# A nanobody against a DUF6916 protein

The target was a DUF6916 family protein from *Nocardioides aromaticivorans*, or possibly one domain of it. Its binding site combined a face of β-strands with a glycine-rich loop and both ends of the chain.

Target sequence: MQWLTHDDFAGRIGETFTVATADGGRVALVLVEATLGPDLGGPGPDGATRHQFALVLDGPDGLGQAVRRVEHGDLGTIDLFLVPIGHGRYEAAFG

Starting nanobody: DVQLVESGGGLVQPGGSLRLSCAASESFFRNFNMAWYRQGPGEQRELVAVITSNGIIGYADSVKGRFTISRDNAKNMVYLLMSNLRPEDTAVYYCNRLNDEPWGQGTQVTVSS

Predicted structure:
């Protein structure tokens, strides 16, 4: 998976990410927030400055906390650690 | 930059166990969410376990119940205890900050009779 930054998600509020579930089904999650965290230093590829950041995704309740492989039409396949935060919302941290 | 050195891989029989270690040299280690990834032959690298800076843990379904991630912030170490290993666990295993680059050399785990 490519190195992704906050900017890769900030323009994509409202876009759908698809999650495969353990039973072979697929679930839609909608990106509702992308929030910059602290700049802890250290360059990314080509010397780009790194920030930690977090996404909030909205979908059905009950997905449970897990590492999940998600797919997006433009960004491709991304492995996310999804942590439920209530009311069908899930947080995924980067960094 | 962060230097991460993976170790503890090897050849093991199905049903066996291994403990992988990740030594970090980064002074901000406790602030990072840390992860183990693996890449099998001809496969895309996959995220298998996460431990956040505040101790929240998650696993991919393929390893849940068999793998245990842990960290020691005083020693800047991350560990992966792998139990009940299967041939499909054969891969190069990498430690990294969650969704970070570049990747190190990794440590090879081979599960074969």

All structures and effects on binding came from computation, not experiment. Residues are numbered sequentially along each chain, not by an antibody scheme. Each variant was made from, and compared with, the reference: the best nanobody up to that point, initially the starting design.

## CDR3 and the glycine-rich loop

The first variant was R97N, in CDR3, where the arginine only grazed target G41. The change was predicted to impair binding. Asparagine just brushed target G42, and the nanobody's F32 lost its packing against target L40. The long, positive side chain may have helped position the neighbouring loops.

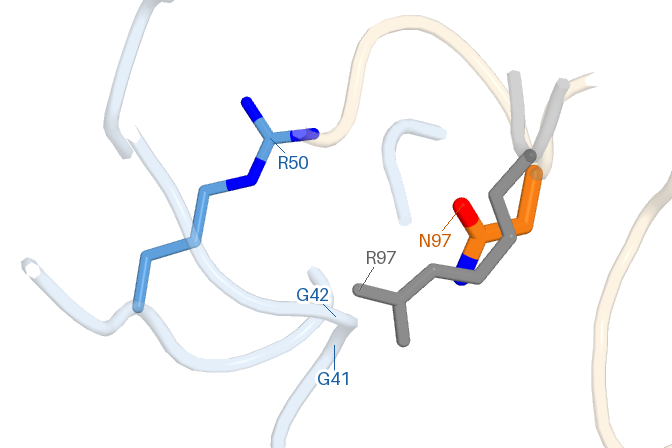
R97N beside target G41, G42 and R50, with the old side chain gray, the new one orange and target residues blue. Dashes in these pictures mark polar contacts in a single prediction; the discussion ignores those that don't recur across predictions.

F32Y/R97M altered the same arginine along with the CDR1 phenylalanine that rested on target L40. Predicted binding was greatly reduced. No reliable pose emerged, so contacts could not explain the loss or assign it to either change.

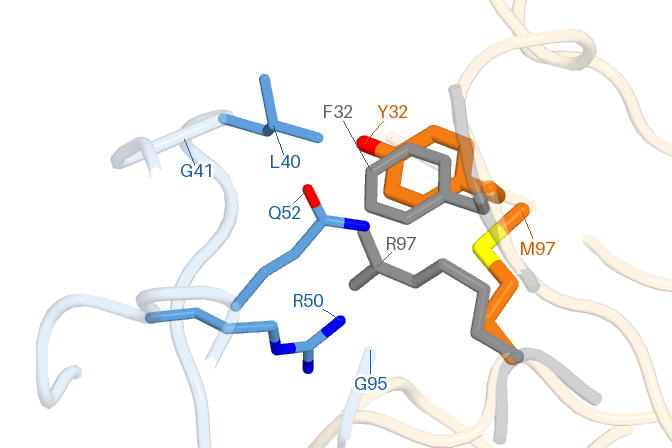
F32Y/R97M laid onto the reference pose, near target L40, G41, R50, Q52 and G95.

D100S/E101G removed two acids from CDR3. D100 had formed a salt bridge with target R50, and E101 had lain against target W3 and P45. This variant was predicted to bind better and became the reference. The serine and the glycine backbone both hydrogen-bonded to target R50. Elsewhere, nanobody F28 reached target L40, R97 packed against target G95, and N99 bonded to the backbone of target D79. A smaller, more flexible loop may have settled closer, outweighing the lost salt bridge.

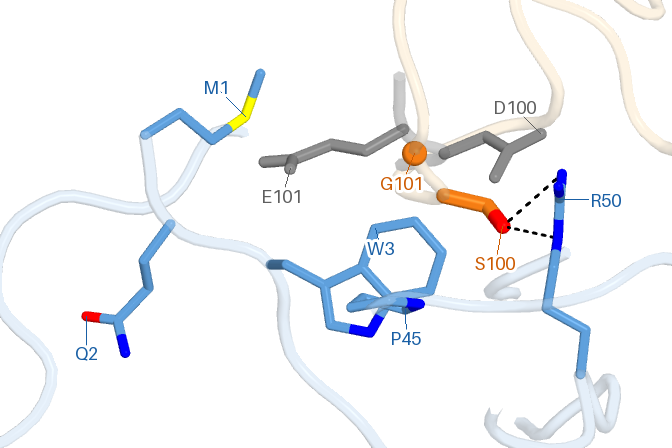
D100S/E101G with target M1, Q2, W3, P45 and R50.

R97E reversed the charge of an arginine that now lay against target G95 and the like-charged target R50. The change was expected to reduce affinity sharply. Glutamate bonded to the backbone of target G42, and CDR3 gained other backbone partners, but CDR1 lost its contacts with target L40 and Q52. Arginine's contribution to the fit apparently mattered more than any repulsion.

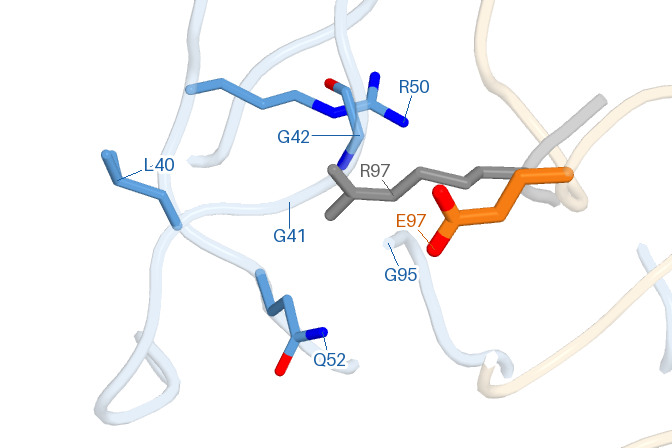
R97E with target L40, G41, G42, R50, Q52 and G95.

F28Y/N31Q/N99Q/S100G spanned CDR1 and CDR3. F28 had packed on target L40, and the backbone of N31 had bonded to target Q52. N99 had contacted target D79 and F94, and S100 target R50. Predicted binding was improved, and all four changes were carried forward. Y28 barely reached target L40, but Q31 packed against it while keeping the backbone bond. Q99 lay against target W3 and G95 and bonded to the backbone of target L4, while G100 held target R50 through its own backbone. The longer glutamines plausibly extended the interface, although no single change could be credited.

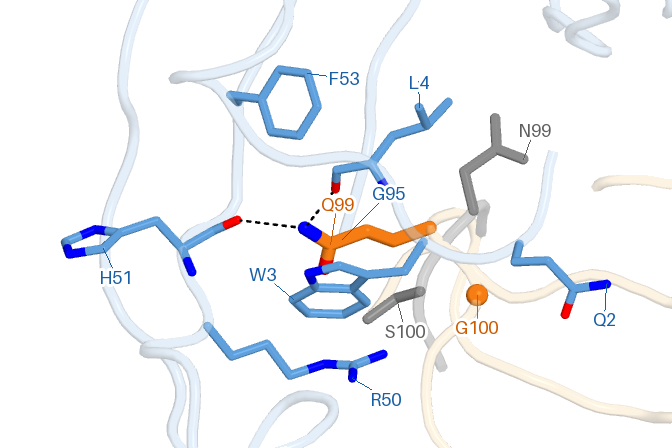
N99Q and S100G with target Q2, W3, L4, R50, H51, F53 and G95.

## The strand face and the target's C-terminus

I56E placed an acid in CDR2, where isoleucine had packed against target F81. It was predicted to be harmful. Glutamate still touched the ring, but the pose shifted and nanobody Q31 and F32 left target L40. A charged group was probably a poor partner for this nonpolar surface.

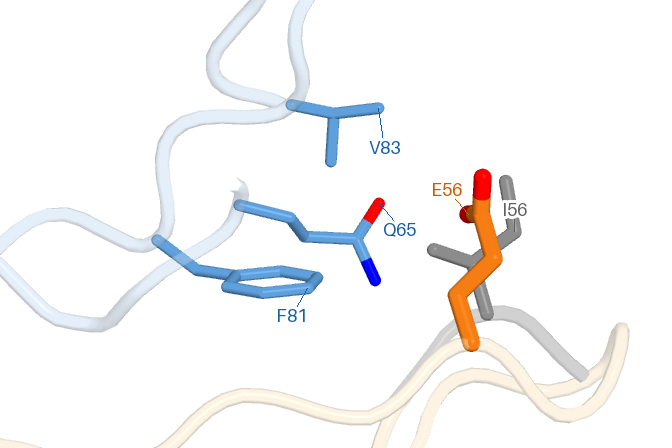
I56E with target Q65, F81 and V83.

N33G removed a CDR1 side chain that, like its own backbone, had hydrogen-bonded to G95, the last residue of the target chain. The variant was predicted to bind worse. Glycine made no lasting contact, and nanobody F32 moved from target L40 toward G41, G42 and G95. The asparagine seemed to hold CDR1 in register.

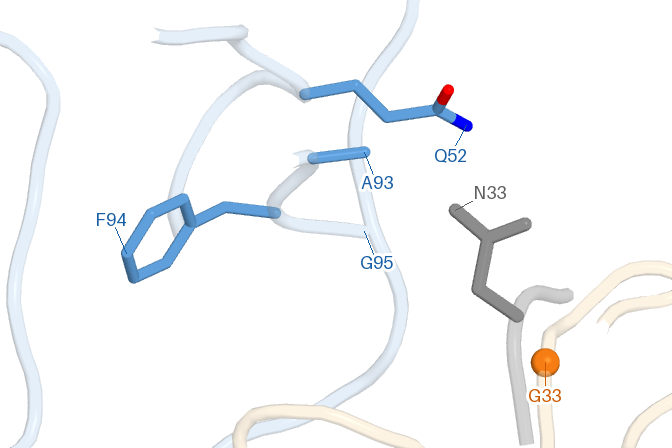
N33G with target Q52, A93, F94 and G95.

G58H added a ring in CDR2, where glycine had only skimmed target V67 and F81. This was predicted to impair binding severely, and no dependable pose was found. With the nanobody's flanking I57 and Y59 both bonded to the target through their backbones, there was probably little room for a side chain.

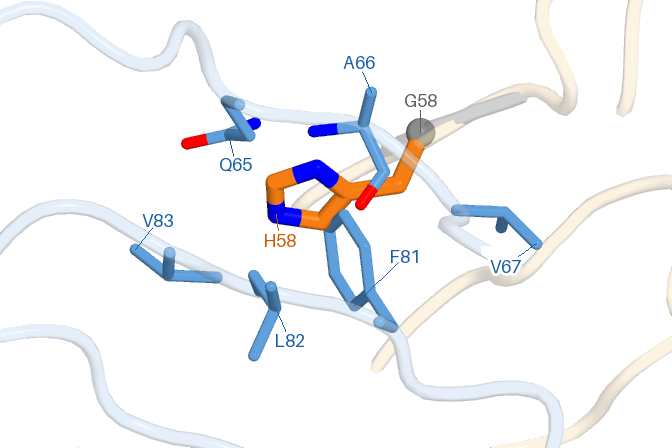
G58H laid onto the reference pose, near target Q65, A66, V67, F81, L82 and V83.

## Across the three binding loops

T52F/P102A changed a CDR2 threonine that packed on target F81 and a CDR3 proline that lightly touched target P43, G44, P45 and R50. The pair was expected to reduce affinity greatly. F52 still met target F81, and A102 gained a backbone bond to target P43, but nanobody Q31 and F32 lost their hold on target L40. Either the added bulk or the loss of proline's rigidity could have disturbed the fit.

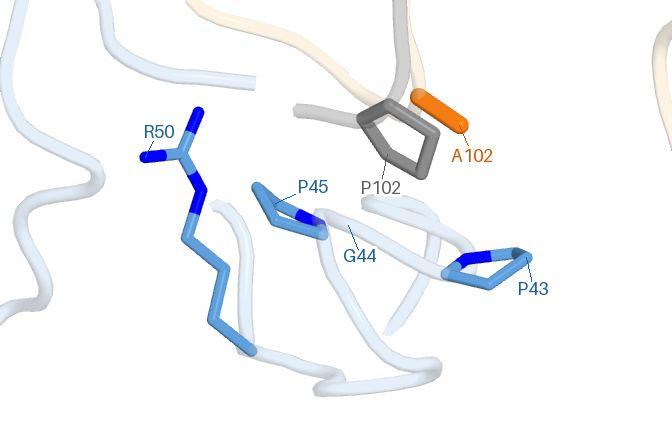
P102A with target P43, G44, P45 and R50.

L98I/G100A changed two CDR3 residues whose backbones had bonded to target G95 and R50, respectively. Predicted binding fell steeply. Both bonds disappeared, leaving only glancing contacts, and CDR1 again slipped off target L40. Branching near the backbone at 98, or a methyl group at 100, may have disfavoured the required loop shape.

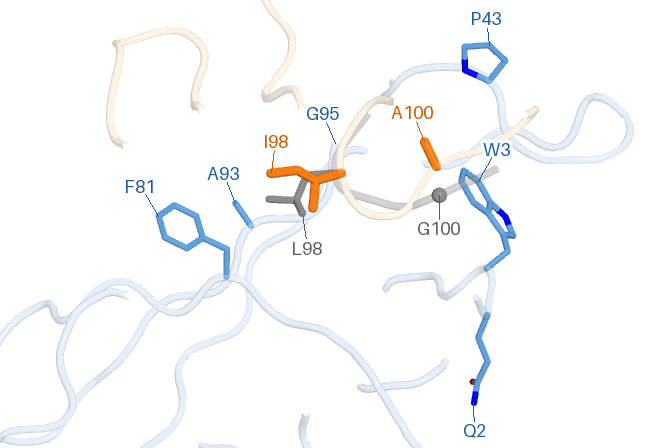
L98I/G100A with target Q2, W3, P43, F81, A93 and G95.

N54K replaced a CDR2 asparagine that had no persistent contact with the target. It was expected to enhance affinity, and this variant became the reference. Lysine made no persistent contact either. Nanobody Y28 now packed on target L40, and Q99 exchanged target G95 for R50 and F94. The contacts did not explain how the change acted, though long-range attraction to the acidic target was one possibility.

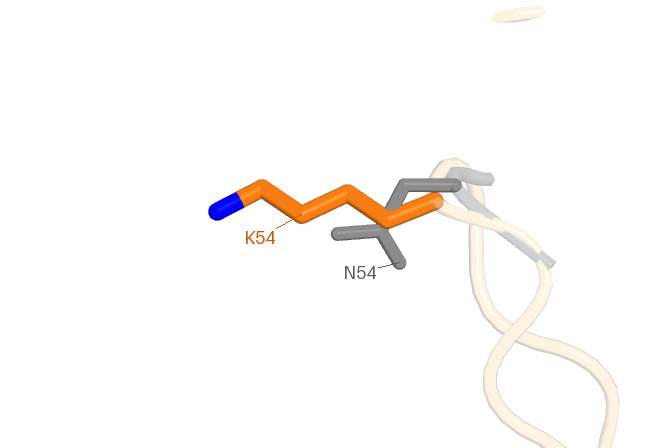
N54K, with no target residue close enough to be drawn.

In Y28S/Q31I/N33H/Q99N, the first two positions had packed on target L40, N33 had bonded to target G95, and Q99 had contacted target W3, L4, R50 and F94. The combination was predicted to be very harmful. S28 lost contact, I31 kept only its backbone bond to target Q52, and nanobody F32 also left target L40. H33 packed on target A93 and G95 but retained only the backbone bond, while N99 no longer reached target W3 or L4. Losses in both loops probably added up.

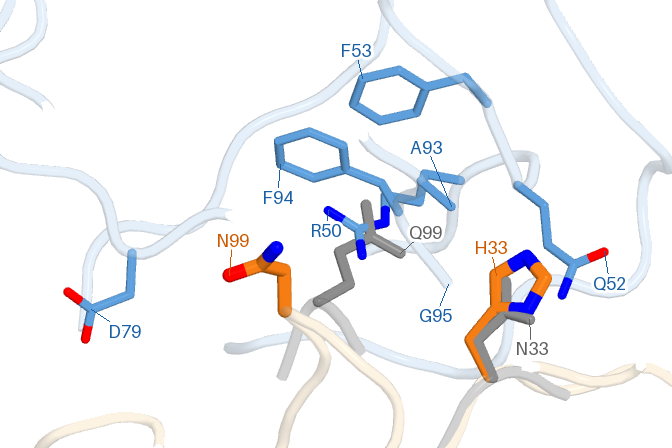
N33H and Q99N with target R50, Q52, F53, D79, A93, F94 and G95.

## CDR2 against target V67 and F81

V50L lengthened a CDR2 side chain that packed on target F81. The variant was predicted to bind much worse. Leucine kept that contact, but nanobody T52 lost it, and Y59 and A60 parted from target V67, breaking a backbone-to-backbone bond. One extra carbon seemed enough to prop the surfaces apart.

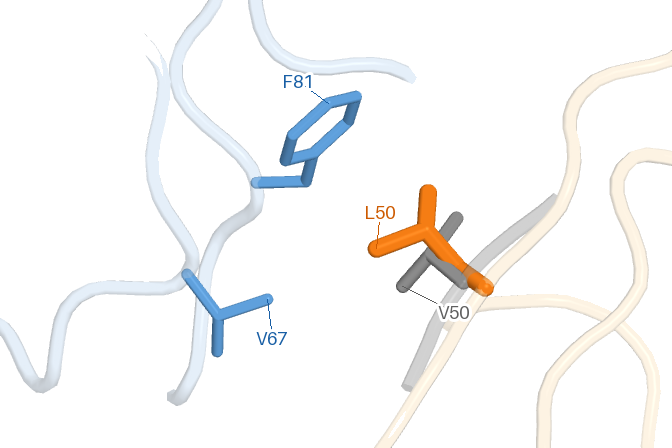
V50L with target V67 and F81.

G58Q put a flexible, polar side chain on the glycine that skimmed target V67 and F81. Predicted binding was drastically reduced. As with histidine, no credible pose was obtained, which suggested a lack of space rather than a problem with one particular chemistry.

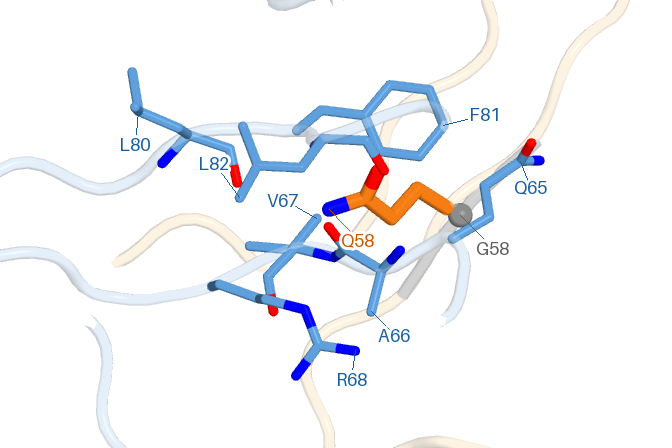
G58Q laid onto the reference pose, near target Q65, A66, V67, R68, L80, F81 and L82.

## CDR1 and CDR3 around target L40 and R50

F32Y, this time alone, added a hydroxyl to the ring that rested on target L40. It was predicted to impair binding. Tyrosine kept the packing and gained a hydrogen bond to that residue's backbone, so the contacts did not account for the loss. Stripping water from the hydroxyl may have cost more than the bond returned.

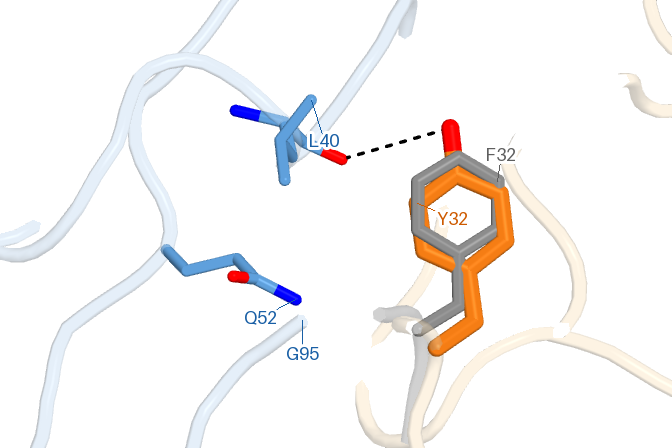
F32Y with target L40, Q52 and G95.

I57K/Y59S/R97G/G100E changed three residues whose backbones had bonded to target Q65, V67 and R50, as well as R97, which had bonded to target G41 and packed on target R50 and G95. The variant was expected to reduce affinity substantially. K57 and S59 kept their backbone bonds, but G97 lost contact and E100 lay against target M1 instead. The pose shifted and CDR1 left target L40. The CDR3 changes were the likelier cause, though none was isolated.

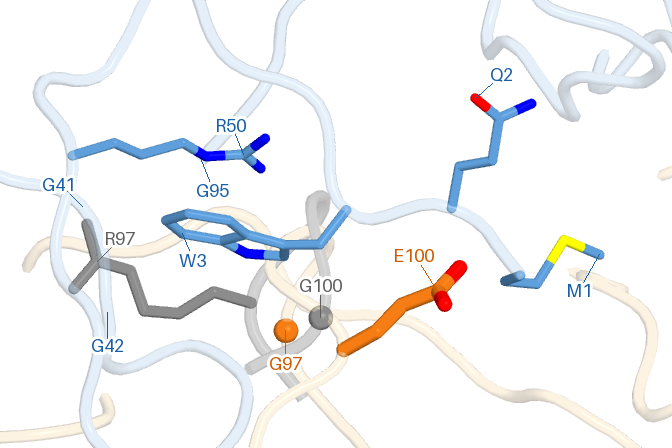
R97G and G100E with target M1, Q2, W3, G41, G42, R50 and G95.

F32E/R97G replaced the ring on target L40 and the arginine contacting target G41, R50 and G95. Predicted binding was far poorer. E32 bonded to the backbone of target G42, G97 made no stable contact, and nanobody Y28 and Q31 came off target L40. A polar bond apparently could not replace the packing of two large side chains.

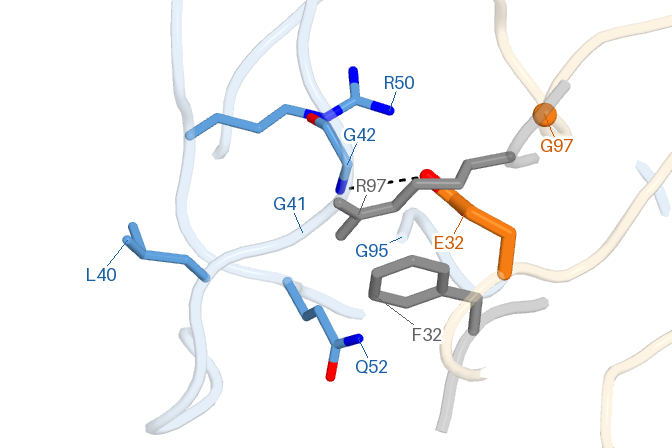
F32E/R97G with target L40, G41, G42, R50, Q52 and G95.

G100S/G101E restored earlier residues at two glycines. G100 had bonded to target R50 through its backbone, and G101 had brushed target W3, P45 and R50. The pair was predicted to be strongly harmful. E101 packed on target W3 and took over the backbone bond to target R50, while S100 scarcely touched the target. Nanobody Q99 lost target W3 and L4, and R97 lost its bond to target G41. The glycines probably allowed a turn that placed those neighbours well.

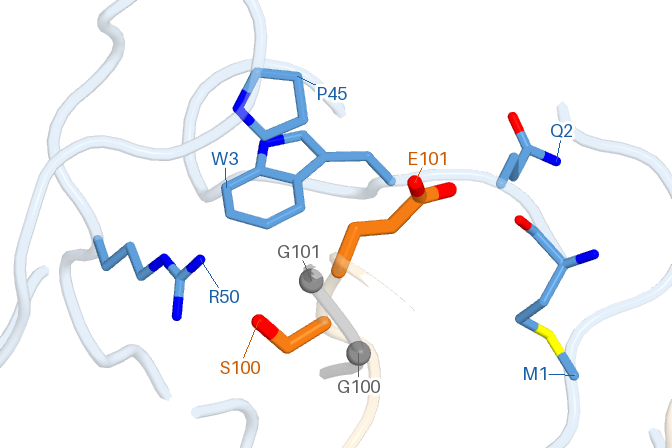
G100S/G101E with target M1, Q2, W3, P45 and R50.

## The interface as a whole

The best design was the reference established by N54K, which carried F28Y/N31Q/N54K/N99Q/D100G/E101G relative to the start. It was predicted to bind far better than the starting nanobody, with a confidently modelled interface.

Final nanobody: DVQLVESGGGLVQPGGSLRLSCAASESYFRQFNMAWYRQGPGEQRELVAVITSKGIIGYADSVKGRFTISRDNAKNMVYLLMSNLRPEDTAVYYCNRLQGGPWGQGTQVTVSS

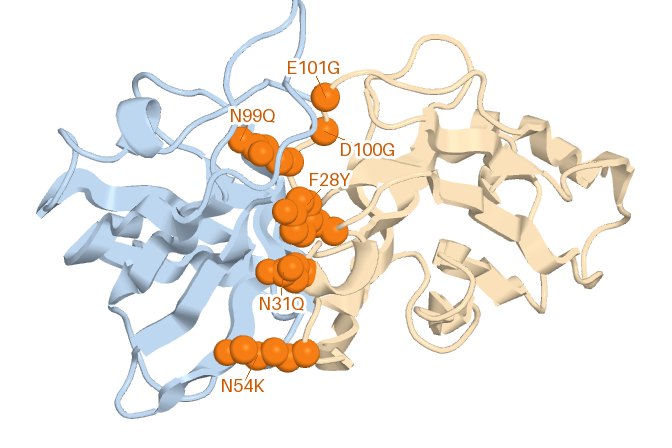
The final complex, with the target pale blue, the nanobody pale orange and the side chains that differ from the start as orange spheres.

On the strand face, the predictions favoured a close, largely nonpolar fit: nanobody V50, T52 and I56 against target F81, L47 and A60 against target V67, and backbone bonds from I57 and Y59 with glycine between them. Extra bulk at 50 or 58 and an acid at 56 were disfavoured. Lysine was preferred to asparagine at 54 despite making no steady contact.

In CDR1, they favoured Y28, Q31 and an unmodified F32 ring around target L40, with N33 bonded to target G95. Loss of packing on that leucine accompanied many of the poorer variants.

In CDR3, they favoured arginine at 97 despite the nearby target R50, the backbone bond from L98 to target G95, and a glutamine at 99 reaching target W3 and L4, followed by two glycines. The last three preferences at 99 to 101 rested on combined changes. Overall, the predictions argued against crowding the strand face, or trading packing and backbone fit for an extra hydrogen bond or an acid near target R50.